Biochemist: This site poses an awkward problem. Its helices offer a greasy strip of alanine, valine and leucine, but glutamates crowd the edges, with an arginine among them. A binder has to bury oil without stranding charge. The target is a DUF2007 domain-containing protein from an Acidobacteriota bacterium, and the binder is a nanobody. Both are numbered sequentially along the chains shown, not by an antibody scheme.

Target sequence: MQHDTLVPVFTAGDLSANAEAEVLKALLESAGIPAIIRHTPPTFQRPGGVSLLVLSGDQSDAEELIRDAREEAIEAD

Starting nanobody: QVQLVETGGGLVQAGGSLRLSCAASGNISKFLYTGWFRQAPGKQRELVAAIFVRGGIVYADSVKGRFTISRDNTKGSVYLQMNSLKPEDTAVYYCAAVWLYRDGSSTDYWGRGTQVTVSS

Co-folded model of the target and the binder:
Amino acid sequence: MQHDTLVPVFTAGDLSANAEAEVLKALLESAGIPAIIRHTPPTFQRPGGVSLLVLSGDQSDAEELIRDAREEAIEAD
Amino acid sequence: QVQLVETGGGLVQAGGSLRLSCAASGNISKFLYTGWFRQAPGKQRELVAAIFVRGGIVYADSVKGRFTISRDNTKGSVYLQMNSLKPEDTAVYYCAAVWLYRDGSSTDYWGRGTQVTVSS
């Protein structure tokens, strides 16, 4: 039996400005899916990153919304 | 290759309006997301509004009902109409666009920013 936990639905390996994470957070929240952005600062052993997290019970819906938004970005050529 | 240039910033009294424009040197209709971010002194940069390639729109809660994003694909421009401005809206406003590659990875492009100052 699974308890709700925070799971990533989008990740990027750069701690600098990450416009996509912020846009996707706003998209999920507009659909009623609470989401948070977690920054992992770099250490001497590993690079940092940005993760967009949702509760595990929302994972499938969140991933579908993100996929649909990215499919609306038409393959141009 | 893509350059983004913001215009329209300035000083305005609380309750006033400004319209920001973002011109792109590339094909803006192919960007996955195009939008506006802002950064006030001592704060993290935050999303203001974004428009998806197919026209979906998201806003930060703090600006809903006051700001309107729009896009002119013919001119390759994105606009932010800012009404009912508050001192809390004072920030450097950046145009940003996200390009999506076929492998599913993406990259960000950013403008230099334009200052918006809202006085009491």

Structural biologist: One caution first: the structures are modelled, and every verdict on binding comes from a computer's assessment of those models, not from a measurement. In the starting model, CDR2 covers the greasy strip around target Val23, Ala26 and Leu27, while CDR1 and CDR3 reach towards Glu20, Arg70 and Ala73.

Biochemist: Start with CDR2, where the binder's Arg54 lies against target Glu72. What does Arg54Asn do?

Structural biologist: It is a poorer predicted binder, so the parent stays. The model finds no dependable placement for Asn54. Arginine's positive charge suits an acidic neighbor, and asparagine has none to offer, which probably contributes.

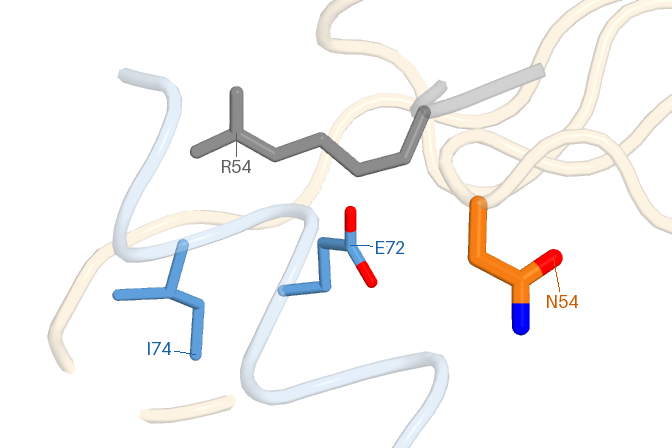
Close-up of Arg54Asn, with the old side chain in gray, the new one in orange and target residues Glu72 and Ile74 in blue. These views use one predicted model apiece and draw its polar contacts as dashes; the discussion ignores those that don't recur across predictions.

Biochemist: In CDR3, binder Ser106 hydrogen-bonds to target Glu20. The next mutation is Ser106Tyr.

Structural biologist: The predicted effect is negative, and the parent is kept. Tyr106 has no settled position, so the serine's hydrogen bond has no reliable replacement. Tyrosine could still hydrogen-bond, so its much greater size is the likelier trouble.

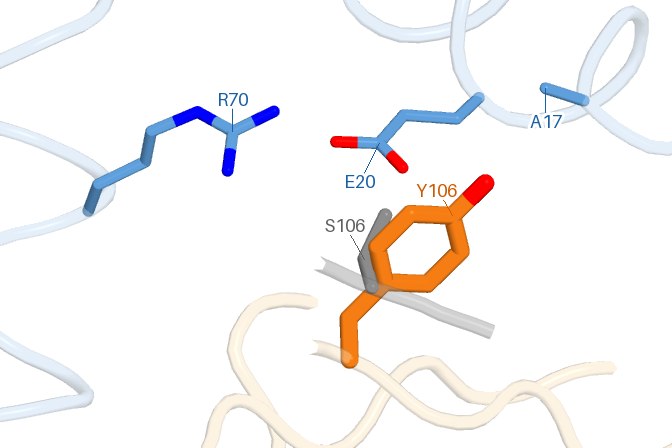
Close-up of Ser106Tyr, with target residues Ala17, Glu20 and Arg70.

Biochemist: Back to CDR2: Val58 sits on target Ala26 and Leu27, a purely greasy contact. The mutation is Val58Pro.

Structural biologist: Predicted affinity falls, and the parent is unchanged. Pro58 isn't placed with any confidence. Proline is nonpolar too, so lost greasiness alone is a weak explanation; its rigid ring may suit this strand poorly.

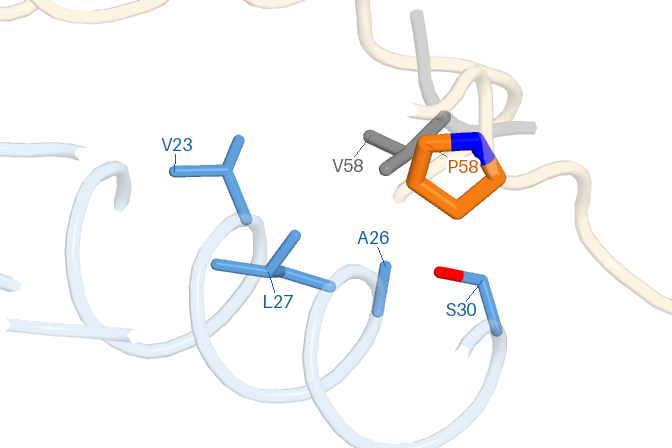
Close-up of Val58Pro, with target residues Val23, Ala26, Leu27 and Ser30.

Biochemist: Leu100, in CDR3, rests against target Arg70. What about Leu100Ser?

Structural biologist: This one is computed to be unfavorable, and the parent stands. Ser100 only grazes Arg70 and Ile74, and the binder's Trp110 loses its contact with target Ala17. Arg54 gains a salt bridge with Glu72, yet that doesn't rescue the variant. Serine is probably too small to replace leucine's contact.

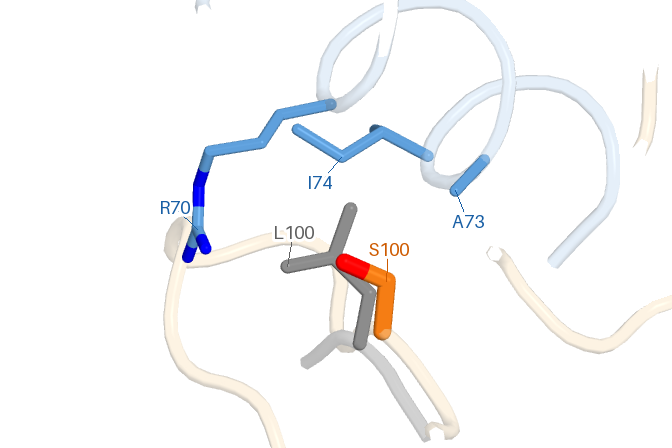
Close-up of Leu100Ser, with target residues Arg70, Ala73 and Ile74.

Biochemist: Now two CDR3 mutations together, Val98Gln and Asp108Ser. Val98 lies on target Ala19 and Glu20; Asp108 touches Ala19 and hydrogen-bonds to its backbone.

Structural biologist: The pair is a better predicted binder and becomes the new parent. Gln98 now hydrogen-bonds to Glu20, while Ser108 makes no lasting contact. Elsewhere, Lys30 reaches Asp77, Leu32 reaches Ala69 and Phe37 reaches Val23, though Tyr33 loses Leu24 and Trp110 loses Ala17. A polar side chain beside Glu20, and one acid fewer nearby, both make chemical sense, but the variant can't say which mutation helps.

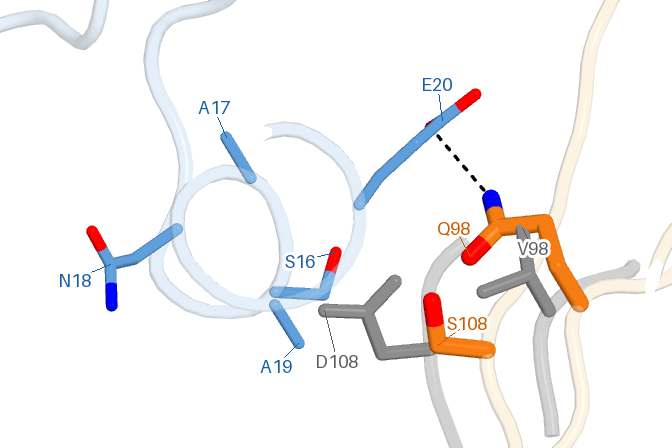
Close-up of Val98Gln and Asp108Ser, with target residues Ser16, Ala17, Asn18, Ala19 and Glu20.

Biochemist: Against that parent comes another pair: Tyr33Ile in CDR1, where the tyrosine covers target Val23, and Arg54Glu in CDR2, where the arginine still lies on Glu72.

Structural biologist: Predicted affinity drops sharply, and the parent is retained. Neither new side chain is placed reliably. Putting glutamate where arginine faced Glu72 invites repulsion between like charges, but the loss of the tyrosine may matter as well. The two effects can't be separated.

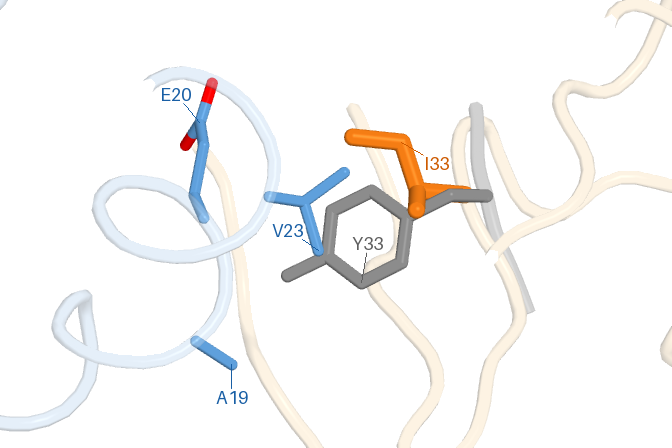
Close-up of Tyr33Ile, with target residues Ala19, Glu20 and Val23.

Biochemist: Leu100 again, still against target Arg70, this time as Leu100Phe. That keeps the position greasy but makes it larger and aromatic.

Structural biologist: It is a poorer predicted binder, so leucine stays in the parent. Phe100 keeps the contact with Arg70, so the listed contacts don't explain the loss. Perhaps the extra bulk fits less well.

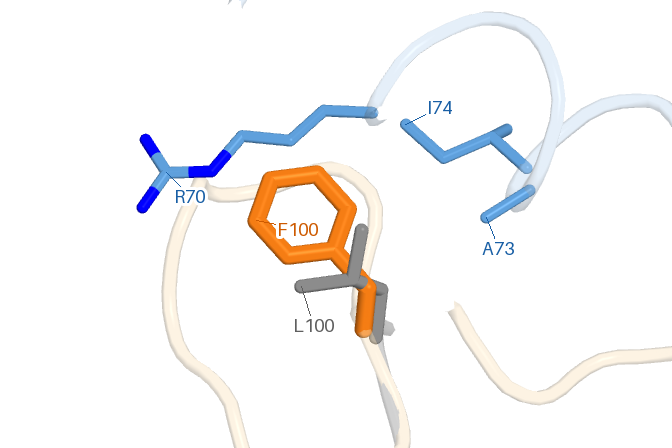
Close-up of Leu100Phe, with target residues Arg70, Ala73 and Ile74.

Biochemist: In CDR1, the parent's Leu32 covers target Ala69, Arg70 and Ala73. The mutation is Leu32Pro.

Structural biologist: The predicted effect is negative, and the parent doesn't change. Pro32 still meets Arg70 and Ala73 but gives up Ala69. The smaller side chain probably covers less of the helix.

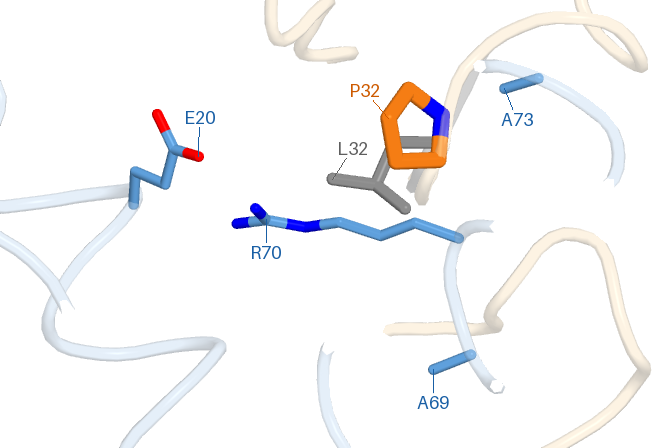
Close-up of Leu32Pro, with target residues Glu20, Ala69, Arg70 and Ala73.

Biochemist: At the edge of the site, CDR3 residue Arg102 forms a salt bridge with target Asp77. What follows from Arg102His?

Structural biologist: Almost nothing: the variant is computed to bind about as well as the parent, which is kept. His102 holds no steady contact with the target. That suggests the salt bridge contributes little here, perhaps because it sits where water can compete for both charges.

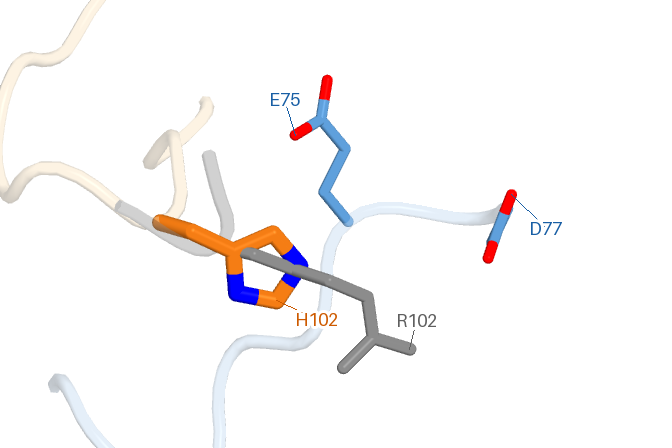
Close-up of Arg102His, with target residues Glu75 and Asp77.

Biochemist: Val58Pro was tried on the starting design. Here it is again on the current parent, where Val58 touches only Ala26 of the target.

Structural biologist: Again it is computed to be unfavorable, and the parent remains. This time Pro58 is placed, and it touches both Ala26 and Leu27. The contacts therefore don't account for the result, though proline's rigidity remains a plausible reason in both settings.

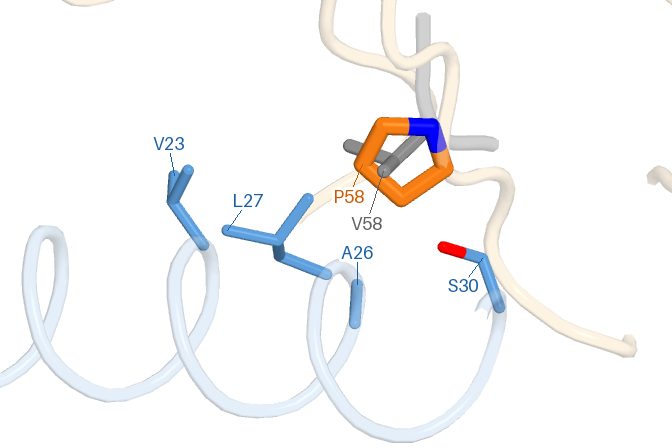
Close-up of Val58Pro in the newer parent, with target residues Val23, Ala26, Leu27 and Ser30.

Biochemist: Same valine, gentler change: Val58Ile adds one carbon and stays greasy.

Structural biologist: Predicted affinity falls here too, so valine is kept. Ile58 reaches Val23 as well as Ala26, but the binder's Ala50 loses its own contact with Val23. The larger side chain may simply be taking its neighbor's place.

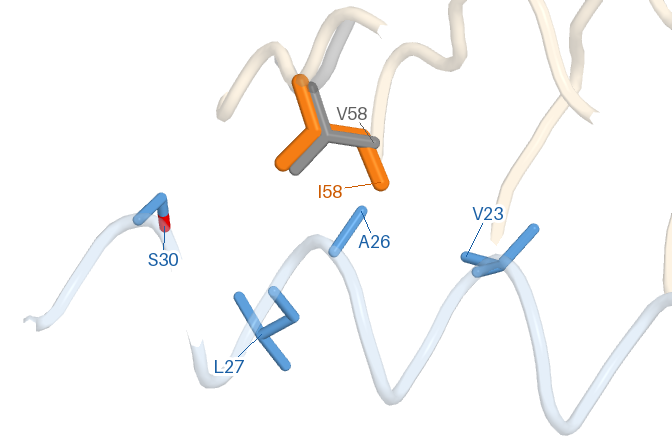
Close-up of Val58Ile, with target residues Val23, Ala26, Leu27 and Ser30.

Biochemist: Return to Leu32 in CDR1, which spans target Ala69, Arg70 and Ala73. The mutation is Leu32Thr.

Structural biologist: The variant is a poorer predicted binder, and the parent holds. Thr32 keeps only Ala69. Nearby, Lys30 loses Asp77 and Val53 loses Ala73. Threonine is smaller and more polar than leucine, so it probably covers this patch less well.

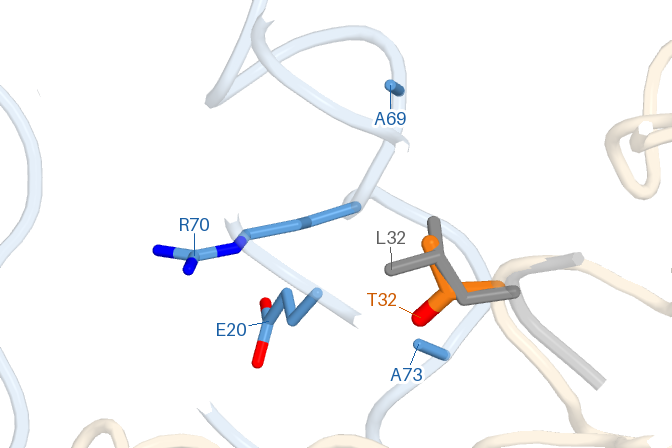
Close-up of Leu32Thr, with target residues Glu20, Ala69, Arg70 and Ala73.

Biochemist: Another pair: Ala50Trp in CDR2, where the alanine touches target Val23, and Leu100Gln in CDR3, where the leucine meets Arg70.

Structural biologist: The predicted effect is strongly negative, and the parent stays. Neither Trp50 nor Gln100 has a trustworthy position. Tryptophan is far bulkier than alanine and could disturb a close fit, but the blame can't be divided between the two mutations.

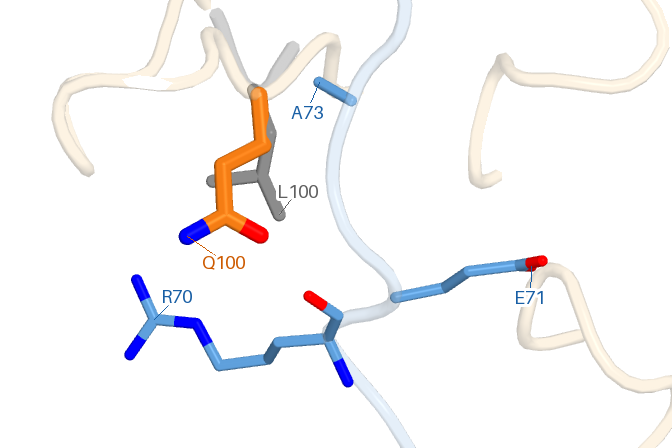
Close-up of Leu100Gln, with target residues Arg70, Glu71 and Ala73.

Biochemist: Phe52, in CDR2, lies across target Val23, Leu27 and Ala69, the heart of the greasy strip. Try Phe52Ile.

Structural biologist: That is computed to be unfavorable, leaving the parent in place. Ile52 holds Val23 and Leu27 but loses Ala69, and both Phe37 and Ala50 lose Val23. Leu32 does gain Glu20, and Val53 gains Ala69. Isoleucine is greasy as well, so what is missing is probably phenylalanine's broad, flat ring.

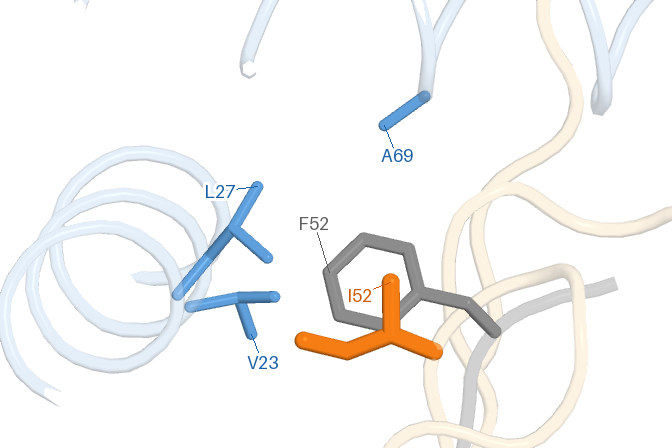
Close-up of Phe52Ile, with target residues Val23, Leu27 and Ala69.

Biochemist: Then Phe52Tyr keeps the ring and adds a hydroxyl, over the same three target residues.

Structural biologist: Predicted affinity falls much further below the parent, which is unchanged. The model gives Tyr52 no reliable position. The likely reason is that a polar hydroxyl is unwelcome among such greasy neighbors.

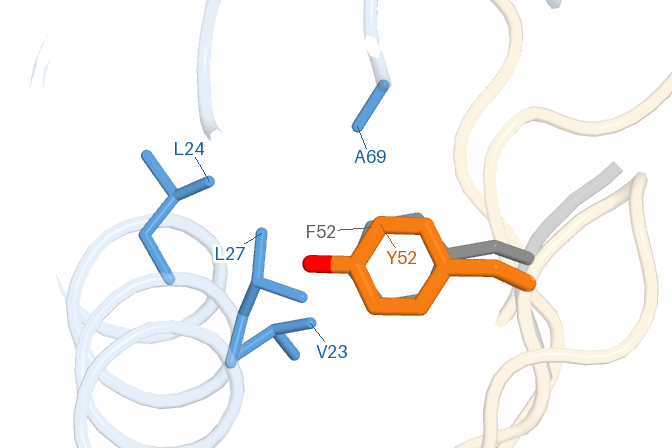
Close-up of Phe52Tyr, with target residues Val23, Leu24, Leu27 and Ala69.

Biochemist: In CDR3, the parent's Ser108 has no steady contact with the target. The mutation is Ser108Ile.

Structural biologist: This variant is a better predicted binder and takes over as the parent. Ile108 makes only faint contact with Ala19 and Glu20, so the contacts explain little of the gain. A greasier side chain near Ala19 may help modestly.

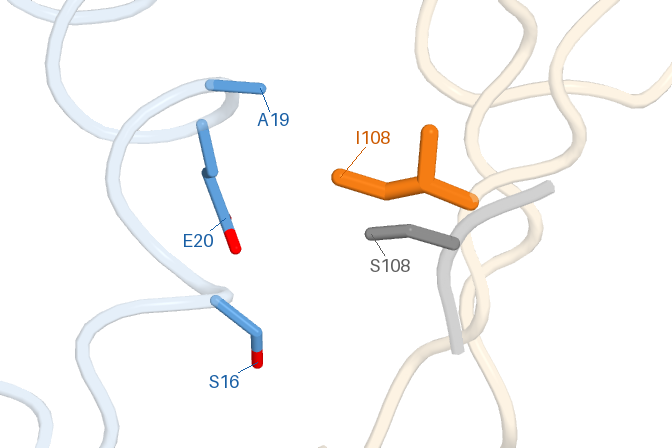
Close-up of Ser108Ile, with target residues Ser16, Ala19 and Glu20.

Biochemist: On this new parent, CDR1 residue Leu32 still covers target Ala69, Arg70 and Ala73. What does Leu32Tyr do?

Structural biologist: The predicted effect is positive, so Tyr32 enters the parent. It keeps all three contacts and adds Glu20, both packing against it and hydrogen-bonding to it. Tyrosine probably suits this mixed patch because its ring covers the alanines while its hydroxyl offers polarity.

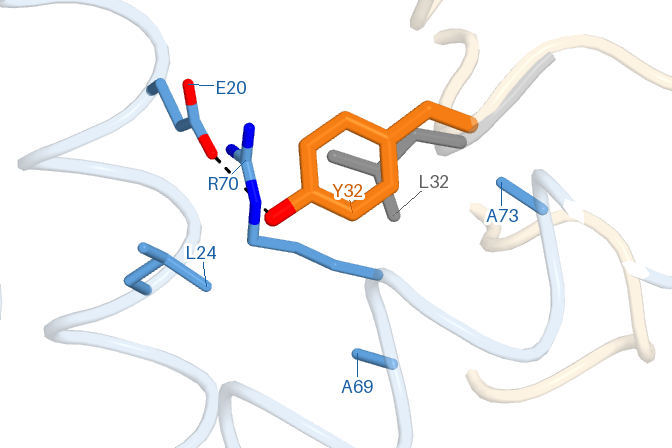
Close-up of Leu32Tyr, with target residues Glu20, Leu24, Ala69, Arg70 and Ala73.

Biochemist: And with Tyr32 in the parent, touching all four of those residues, what of Tyr32Pro?

Structural biologist: It is a far poorer predicted binder, and the parent keeps its tyrosine. Pro32 touches only Ala73. Gln98 no longer packs on Glu20, and Ala50 loses Val23, while Phe37 gains Val23. Proline has neither the ring's reach nor a hydroxyl, which fits the loss.

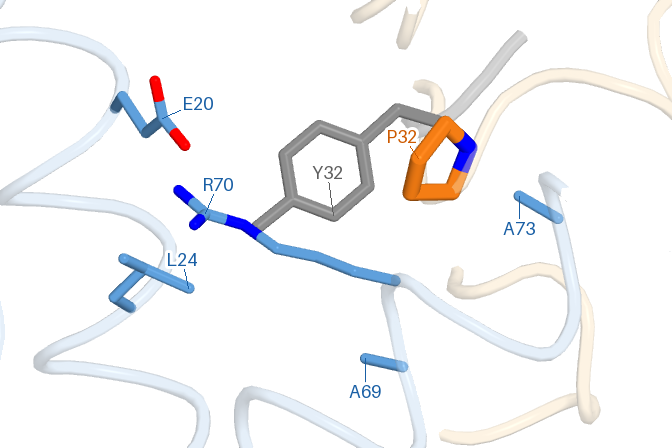
Close-up of Tyr32Pro, with target residues Glu20, Leu24, Ala69, Arg70 and Ala73.

Biochemist: So which design comes out on top?

Structural biologist: The parent carrying Leu32Tyr, Val98Gln and Asp108Ile, the last reached by way of serine. It is a far better predicted binder than the starting nanobody.

Final nanobody: QVQLVETGGGLVQAGGSLRLSCAASGNISKFYYTGWFRQAPGKQRELVAAIFVRGGIVYADSVKGRFTISRDNTKGSVYLQMNSLKPEDTAVYYCAAQWLYRDGSSTIYWGRGTQVTVSS

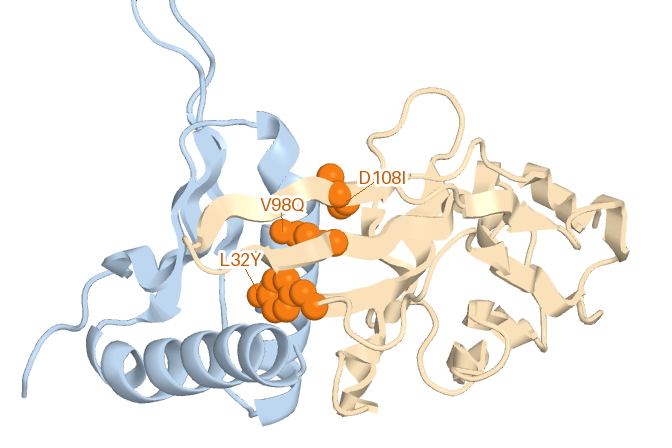
The whole final complex, with the target in pale blue, the binder in pale orange and the side chains that differ from the start as orange spheres.

Biochemist: What, then, does this target want from a binder?

Structural biologist: The predictions favor a greasy, closely fitted center. Phenylalanine at 52 covers target Val23, Leu27 and Ala69, and both isoleucine and tyrosine do worse there. Valine at 58 is preferred to proline or isoleucine. At 100, leucine beats serine and phenylalanine; glutamine was seen only alongside Ala50Trp, so its own effect is unclear.

Around Glu20, they favor side chains that combine contact with polarity. Tyrosine at 32 has the clearest support, ahead of leucine, with proline and threonine poorer than leucine. Glutamine at 98 makes a sensible partner for Glu20, but it arrived together with a change at 108. At 108, isoleucine is favored over serine, for reasons the contacts barely show. Serine at 106 is preferred to tyrosine, although its original bond to Glu20 is absent from the final model.

Near Glu72, arginine at 54 is favored over asparagine, and glutamate looks risky, though it was tested only with Tyr33Ile. Arg102 seems replaceable, at least by histidine.

What to avoid, then, is bulk or a stray hydroxyl in the greasy center, proline at 32 or 58, and probably extra negative charge facing the glutamates. One untested concern remains: the binder's Asp61 sits close to target Glu29, and like charges repel.